Engineer: The target is a DUF72 domain-containing protein from a Dehalococcoidia bacterium: MVIEFRNARWLRSEVFDWLRQNELGFCCVDEPPLPNLLPPLAEATTKISYVRFHGRNSAKWWQHEQAYERYDYSYTPQELSEWLPKIQKLDSVAEKTFIFANNHWRGQAVSTIRQLRLMLD

The starting minibinder is: QESAEAFALLALPPDPNGIIIVLVITKDKNGKRTIRIIEFRVSKDESDGEILRRLFRIVDKLEAADQ

This is the structural model for those sequences.
């Protein structure tokens, strides 16, 4: 079981303690730096780490004509490189790390995952 | 809006026969890392829990094959 929070107010030590006590995973996220959204905090609460890349489409995050526009984002190598030390931190404490990409449009999620794979080699 | 939800389905393509793609890092008993990309088809009728259990089963089989 893993929980993805949608508001940064949940990022408190007592919440992380509760997750650990109940063997619930914490899902790390990469999303736009907007009010109340989660920062890219790398934390594992079980032996399984989870990371989700939502895309950093600040302009279309709250306002868009079509739902896919929120996730229409292509990460740069520089943006992904910010996660290399964070993934290493997660890997140092977890037995398994799962990395998902939610920026689906035009195969961008596939590109994100494949690029991360190469960078981690 | 706050949410404390179970893990949602992540990397669906835009069609109804979605395929998810996951990068998986595992470590064996000696600390050796293996990095894999797993792609598999999901149906819109599957819950996030069902998809995650299938993913774990795939990973377990791959780790067992490495033994």
């Amino acid at each position: 079981m893993v929980i993805e929070f949608r508001n940064a107010r949940w990022l408190r030590s007592e919440v992380f303690d509760w997750l650990r006590q109940n063997e619930l995973g914490f899902c790390c996220v990469d999303e736009p730096p907007l009010p109340n959204l989660l920062p890219p905090l790398a934390e594992a609460t079980t032996k399984i780490s989870y990371v989700r890349f939502h895309g950093r489409n600040s302009a279309k995050w709250w306002q868009h004509e079509q739902a896919y526009e929120r996730y229409d984002y292509s990460y740069t190598p520089q943006e992904l490189s910010e996660w290399l030390p964070k993934i290493q931190k997660l890997d140092s404490v977890a037995e398994k790390t799962f990395i998902f990409a939610n920026n689906h449009w035009r195969g961008q999620a596939v590109s994100t995952i494949r690029q991360l794979r190469l960078m981690l080699d | 809006q706050e949410s404390a939800e179970a893990f949602a389905l992540l990397a669906l393509p835009p069609d109804p026969n979605g395929i998810i793609i996951v990068l998986v890092i595992t470590k064996d008993k000696n600390g050796k890392r293996t990095i894999r990309i797993i792609e598999f088809r999901v149906s819109k009728d599957e819950s996030d829990g069902e998809i995650l259990r299938r993913l774990f089963r795939i990973v377990d089989k791959l780790e067992a094959a490495d033994q």

Analyst: All structures and binding effects here come from computation rather than measurement.

Engineer: Are the binder edits E5->R, L10->I, K27->L and V59->L likely to reinforce the interaction?

Analyst: No, they likely undermine it, and no reliable pose emerges. In the starting baseline, loop residue L10 rests on target R52 and F100, strand residue K27 hydrogen-bonds to the backbone of target D91 and A94, and helix residue V59 touches target K96 and F98. Leucine cannot make K27's side-chain bonds, but no single edit can be blamed.

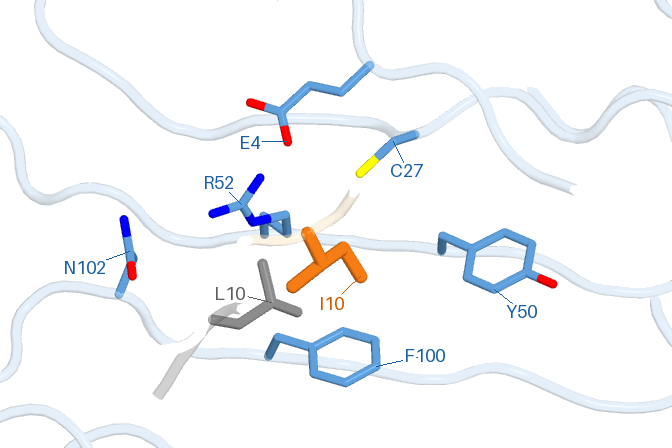
L10->I overlaid on the earlier pose near target R52 and F100, with the old side chain gray, the new orange and target residues blue. The close-ups each come from a single predicted structure, whose polar contacts are dashed; some don't hold up in repeat predictions, and the text doesn't count them.

Engineer: Is predicted binding worse or better with V59->A?

Analyst: Worse. Alanine still reaches target F98 but loses K96. Binder D60 gains a salt bridge to that lysine, yet apparently cannot replace valine's nonpolar bulk.

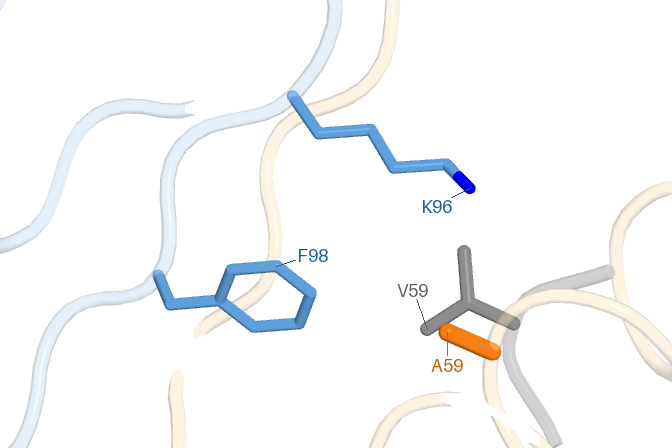
V59->A with target K96 and F98.

Engineer: Do S3->L, E5->Q, A6->L and E63->P reduce predicted affinity?

Analyst: Yes, they reduce it. In the binder's N-terminal loop, L3 picks up target M1, but position 63 loses its salt bridge to target K96. Proline may also disturb the helix there, though neither effect is isolated.

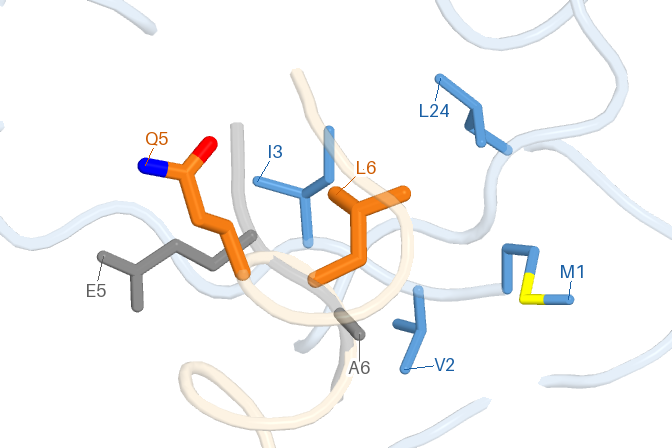
E5->Q and A6->L near target M1, V2 and I3.

Engineer: Should the E5->P variant bind less or more avidly than the baseline?

Analyst: About equally, by prediction. The glutamate only grazes target V2, I3 and E4, so little is lost when proline makes no lasting contact.

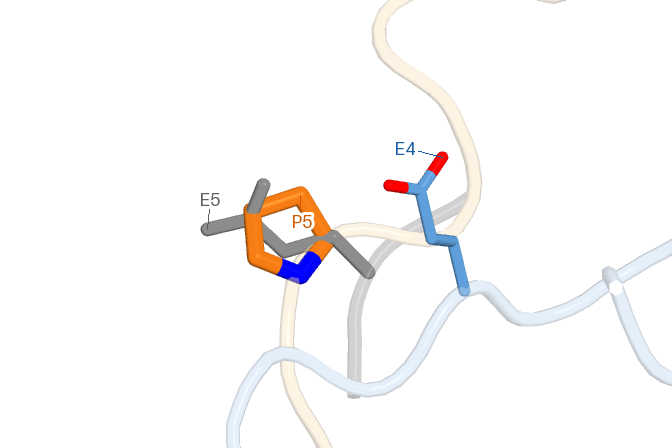
E5->P near target E4.

Engineer: Is L12->F likely to strengthen the interaction?

Analyst: No, it likely stays much as it is. This loop position goes from brushing target H104 to lying against target F100, an aromatic pairing that brings no clear gain.

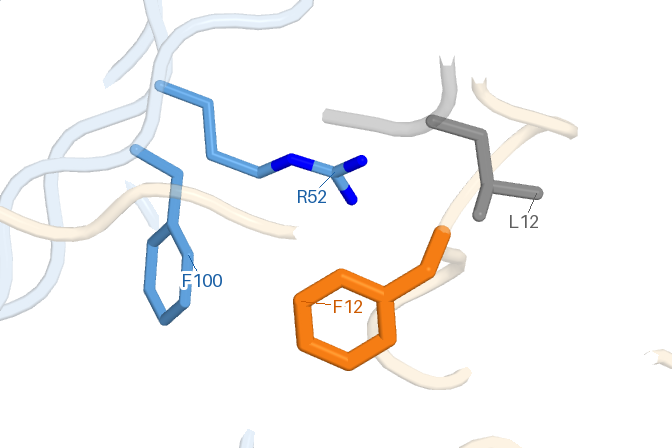
L12->F with target R52 and F100.

Engineer: Is modelled binding worse or better with A4->P, E5->P, L10->I and F56->K?

Analyst: Far worse, with no dependable pose. Helix residue F56 normally covers target I48 and F98. A charge on that hydrophobic patch is a plausible culprit, although the loop changes too.

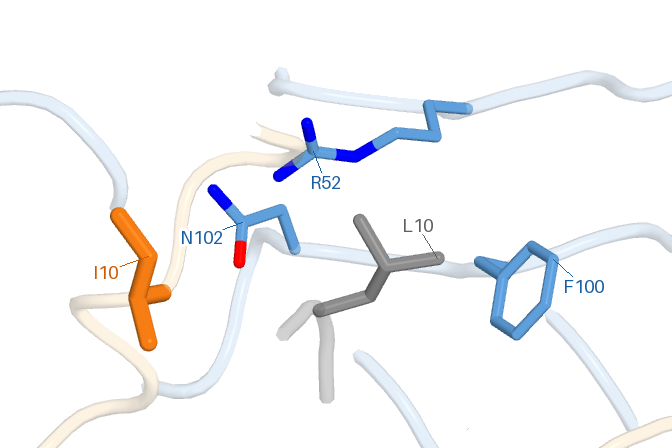
L10->I overlaid on the earlier pose near target R52, F100 and N102.

Engineer: Do E2->S, A6->G, L10->I and I20->L lower the expected affinity?

Analyst: Yes, they lower it. Position 10 trades target R52 and F100 for V2 and C27, while binder L20, on the first strand, reaches F100. These contacts do not explain the decline.

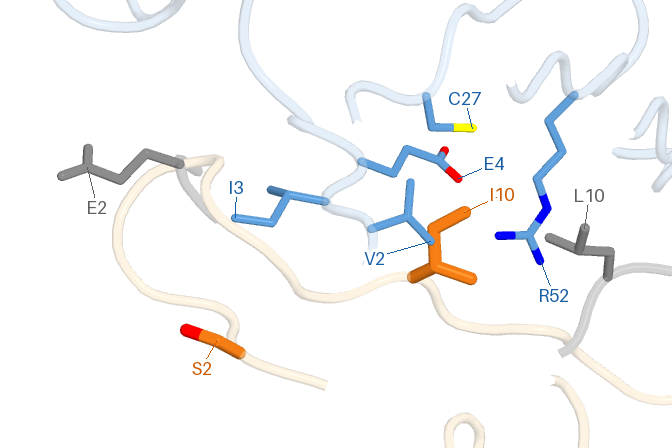
L10->I and E2->S with target V2, C27 and R52.

Engineer: With S3->L, A4->P, L9->P and L10->I, is binding predicted to be less or more avid?

Analyst: More avid, and this becomes the baseline. None of these loop residues holds the target firmly, and position 10 even loses target R52 and F100, though binder F56 gains target Y50. The prolines may restrict the loop helpfully, but the contacts leave the cause open.

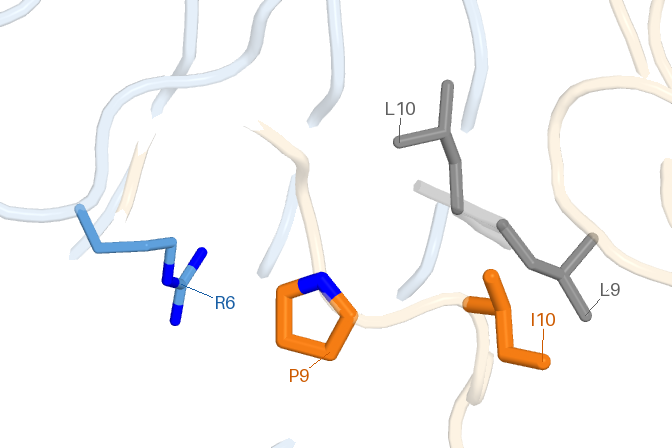
L10->I and L9->P near target R6.

Engineer: Is F7->I likely to reinforce binding?

Analyst: No, it is likely left as is. In this baseline, F7 only skims target V2, I3 and E4, and isoleucine skims V2, so neither offers much grip.

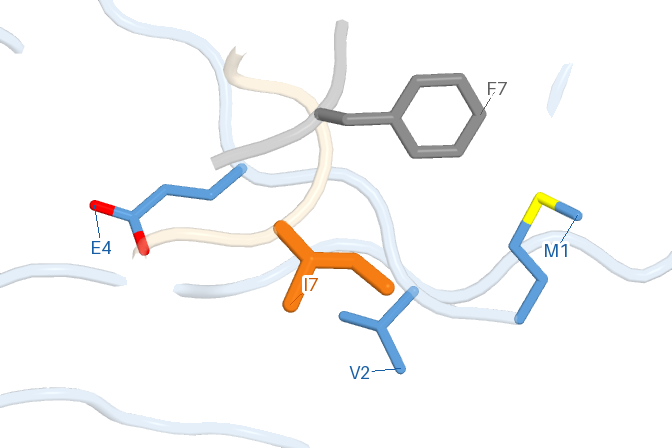
F7->I near target M1, V2 and E4.

Engineer: Is predicted binding worse or better with A8->P, L23->V, F56->E and E63->N?

Analyst: Much worse. On the first strand, valine keeps the backbone bond to target I99 but no longer reaches target L116. Binder E56 hardly engages target I48, Y50 and F98, and N63 loses the salt bridge to target K96. Several anchors weaken together, so their shares are unknown.

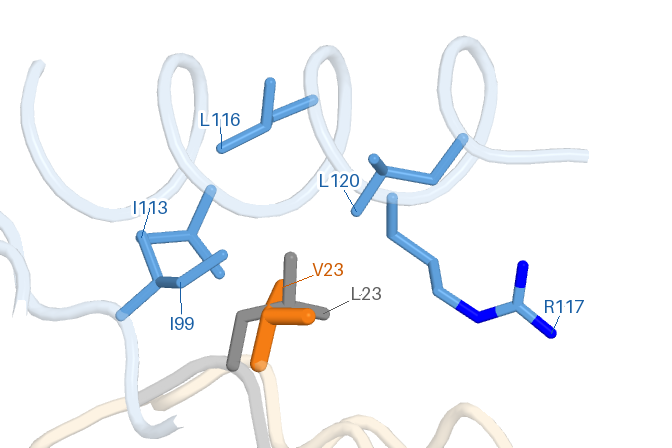
L23->V with target I99, I113, L116 and R117.

Engineer: Do A11->G and P13->V reduce computed affinity?

Analyst: No, they raise it, and both join the baseline. G11's backbone bonds to target R52, where alanine had no stable contact. V13 keeps the backbone bond to target H104 and rests on N102 instead of Y71 and H104. Binder A6, F7 and I10 gain target W10, W18 and V2 respectively, suggesting that a freer backbone lets the loop settle.

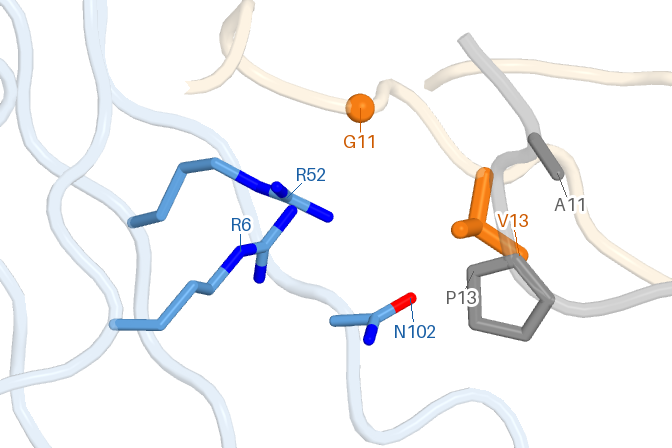
P13->V and A11->G with target R6, R52 and N102.

Engineer: Should G11->Q with R33->H bind less or more avidly?

Analyst: About equally, in the model. Glutamine preserves the backbone bond to target R52, so that bond does not require glycine. On the second strand, histidine replaces a salt bridge to target D91 with a hydrogen bond.

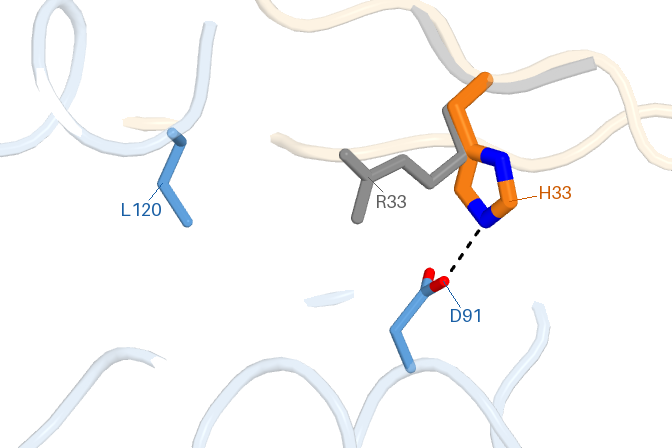
R33->H with target D91 and L120.

Engineer: Is L23->Y likely to reinforce the interaction?

Analyst: No, it likely undermines it severely, leaving no trustworthy pose. Leucine nestles among target I99, I113, L116 and R117. A large ring tipped with a hydroxyl probably fits poorly in that mostly nonpolar pocket.

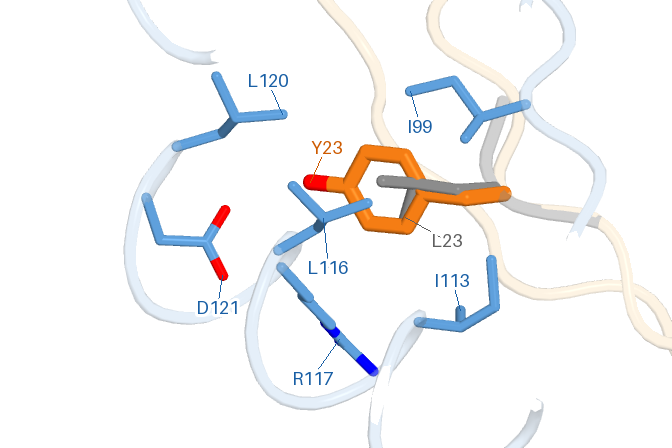
L23->Y with target I99, I113, L116 and R117.

Engineer: Is expected binding worse or better with F7->E and K27->R?

Analyst: Neither; it is essentially unchanged. Position 7 gives up target I3, W18 and L24, and binder I10 loses its packing. Arginine drops the bond to target A94 but forms a salt bridge with D91, and binder D48 pairs with target R52. Gains and losses may cancel.

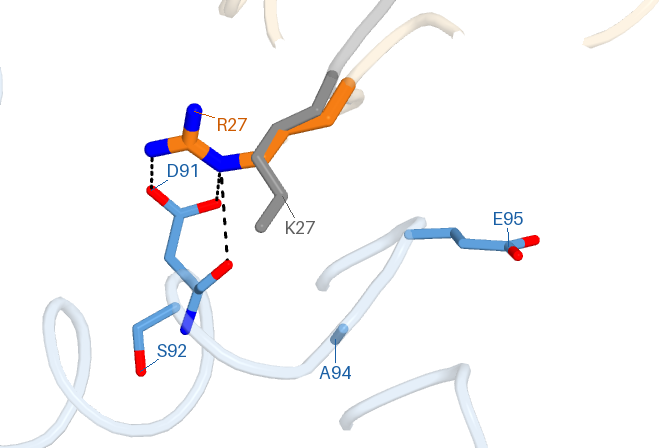
K27->R with target D91, A94 and E95.

Engineer: Does V22->A reduce predicted affinity?

Analyst: No, it stays about level. This strand position loses target F98 but keeps F100. Other binder residues also cover F98, which may make the loss tolerable.

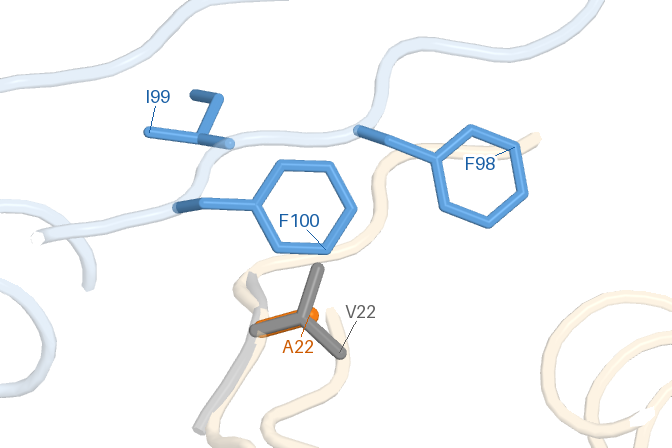
V22->A with target F98 and F100.

Engineer: Is the T26->K variant expected to bind less or more avidly?

Analyst: Less avidly. Threonine lies against target K96, whereas lysine scarcely meets it, and binder I25 and F7 lose packing on target T97 and W18. Like charges may repel, and threonine's branched shape generally suits a strand better.

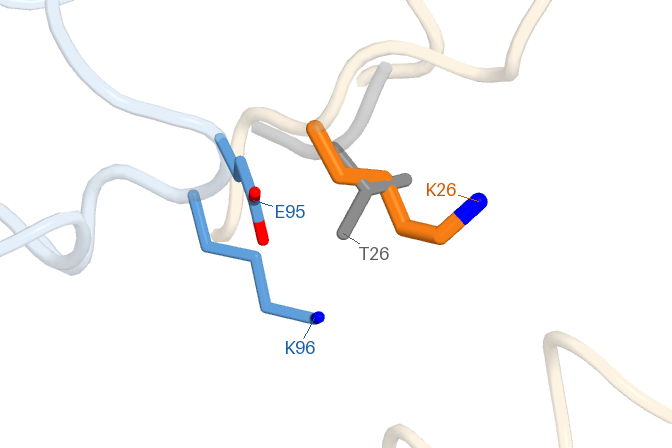
T26->K with target E95 and K96.

Engineer: Is A6->G likely to strengthen the interaction?

Analyst: Yes, it likely does, and the edit is carried forward. Position 6 loosens its own hold on target W10, but binder L3 gains target M1 and I3, and binder P4 gains target W18. Glycine may let its neighbours lie closer. It also appears in an earlier, weaker variant, so the benefit may depend on the surrounding sequence.

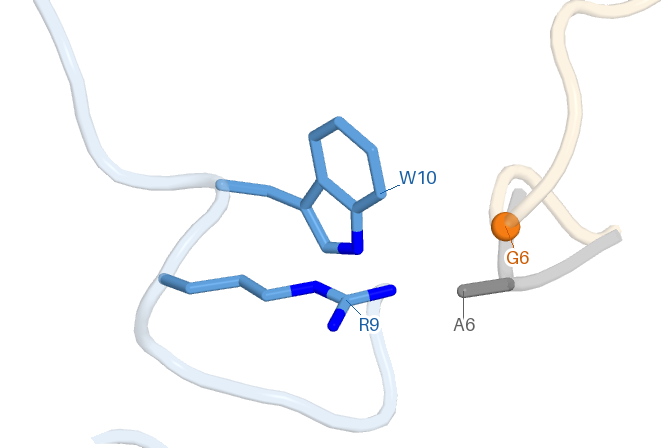
A6->G with target R9 and W10.

Engineer: Is modelled binding worse or better with L23->F?

Analyst: Worse. The ring keeps leucine's partners, target I99, I113, L116, R117 and L120, but binder I35 and I10 lose backbone bonds to target R117 and R52. As with tyrosine, extra bulk may strain the fit.

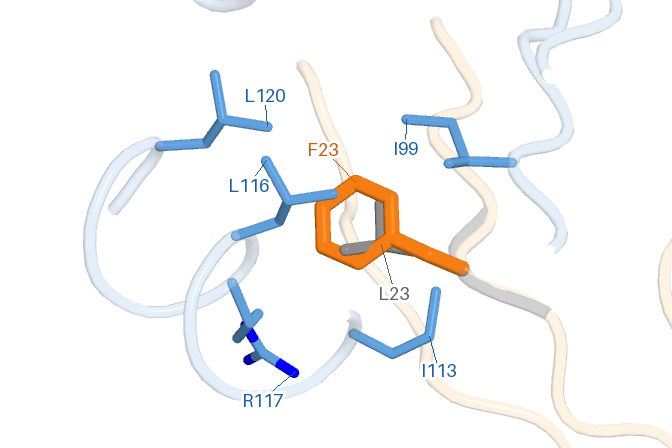
L23->F with target I99, I113, L116, R117 and L120.

Engineer: Which design comes out best overall?

Analyst: The one carrying S3->L, A4->P, A6->G, L9->P, L10->I, A11->G and P13->V, all in the N-terminal loop. It is predicted to bind far better than the start, with a confidently modelled interface: QELPEGFAPIGLVPDPNGIIIVLVITKDKNGKRTIRIIEFRVSKDESDGEILRRLFRIVDKLEAADQ

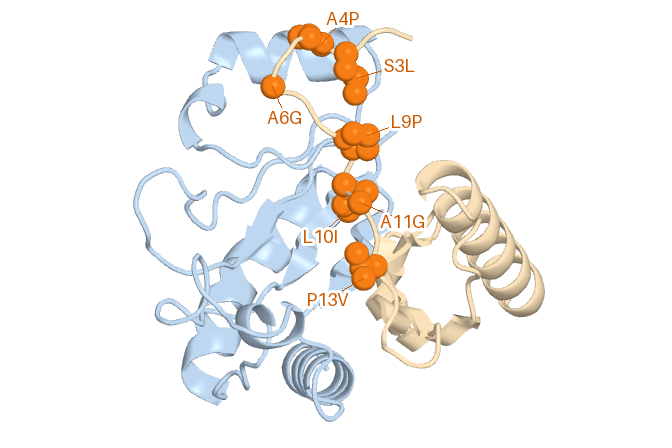
The final complex, with the target pale blue, the binder pale orange and side chains that differ from the start as orange spheres.

Engineer: What does this target want from a binder?

Analyst: The predictions favor a strand whose backbone pairs with target I99, T97 and E95 through binder L23, I25 and K27. Leucine suits position 23, while binder I21, I35 and I37 add nonpolar cover over the target helix bearing I113 and R117. Binder L55, F56 and V59 supply hydrophobic bulk around target F98. At the edges, binder E63 pairs with target K96, and positions 27 and 33 offer hydrogen-bond donors to target D91.

The favored loop has prolines at 4 and 9 and glycines at 6 and 11, nonpolar contacts with target M1, I3 and W18, and backbone bonds to target V2, E4, R52 and H104. The predictions argue against aromatic rings at binder position 23, lysine at 26 and alanine at 59. Charge at 56 and loss of E63 also look unfavorable, though both appear only alongside other edits.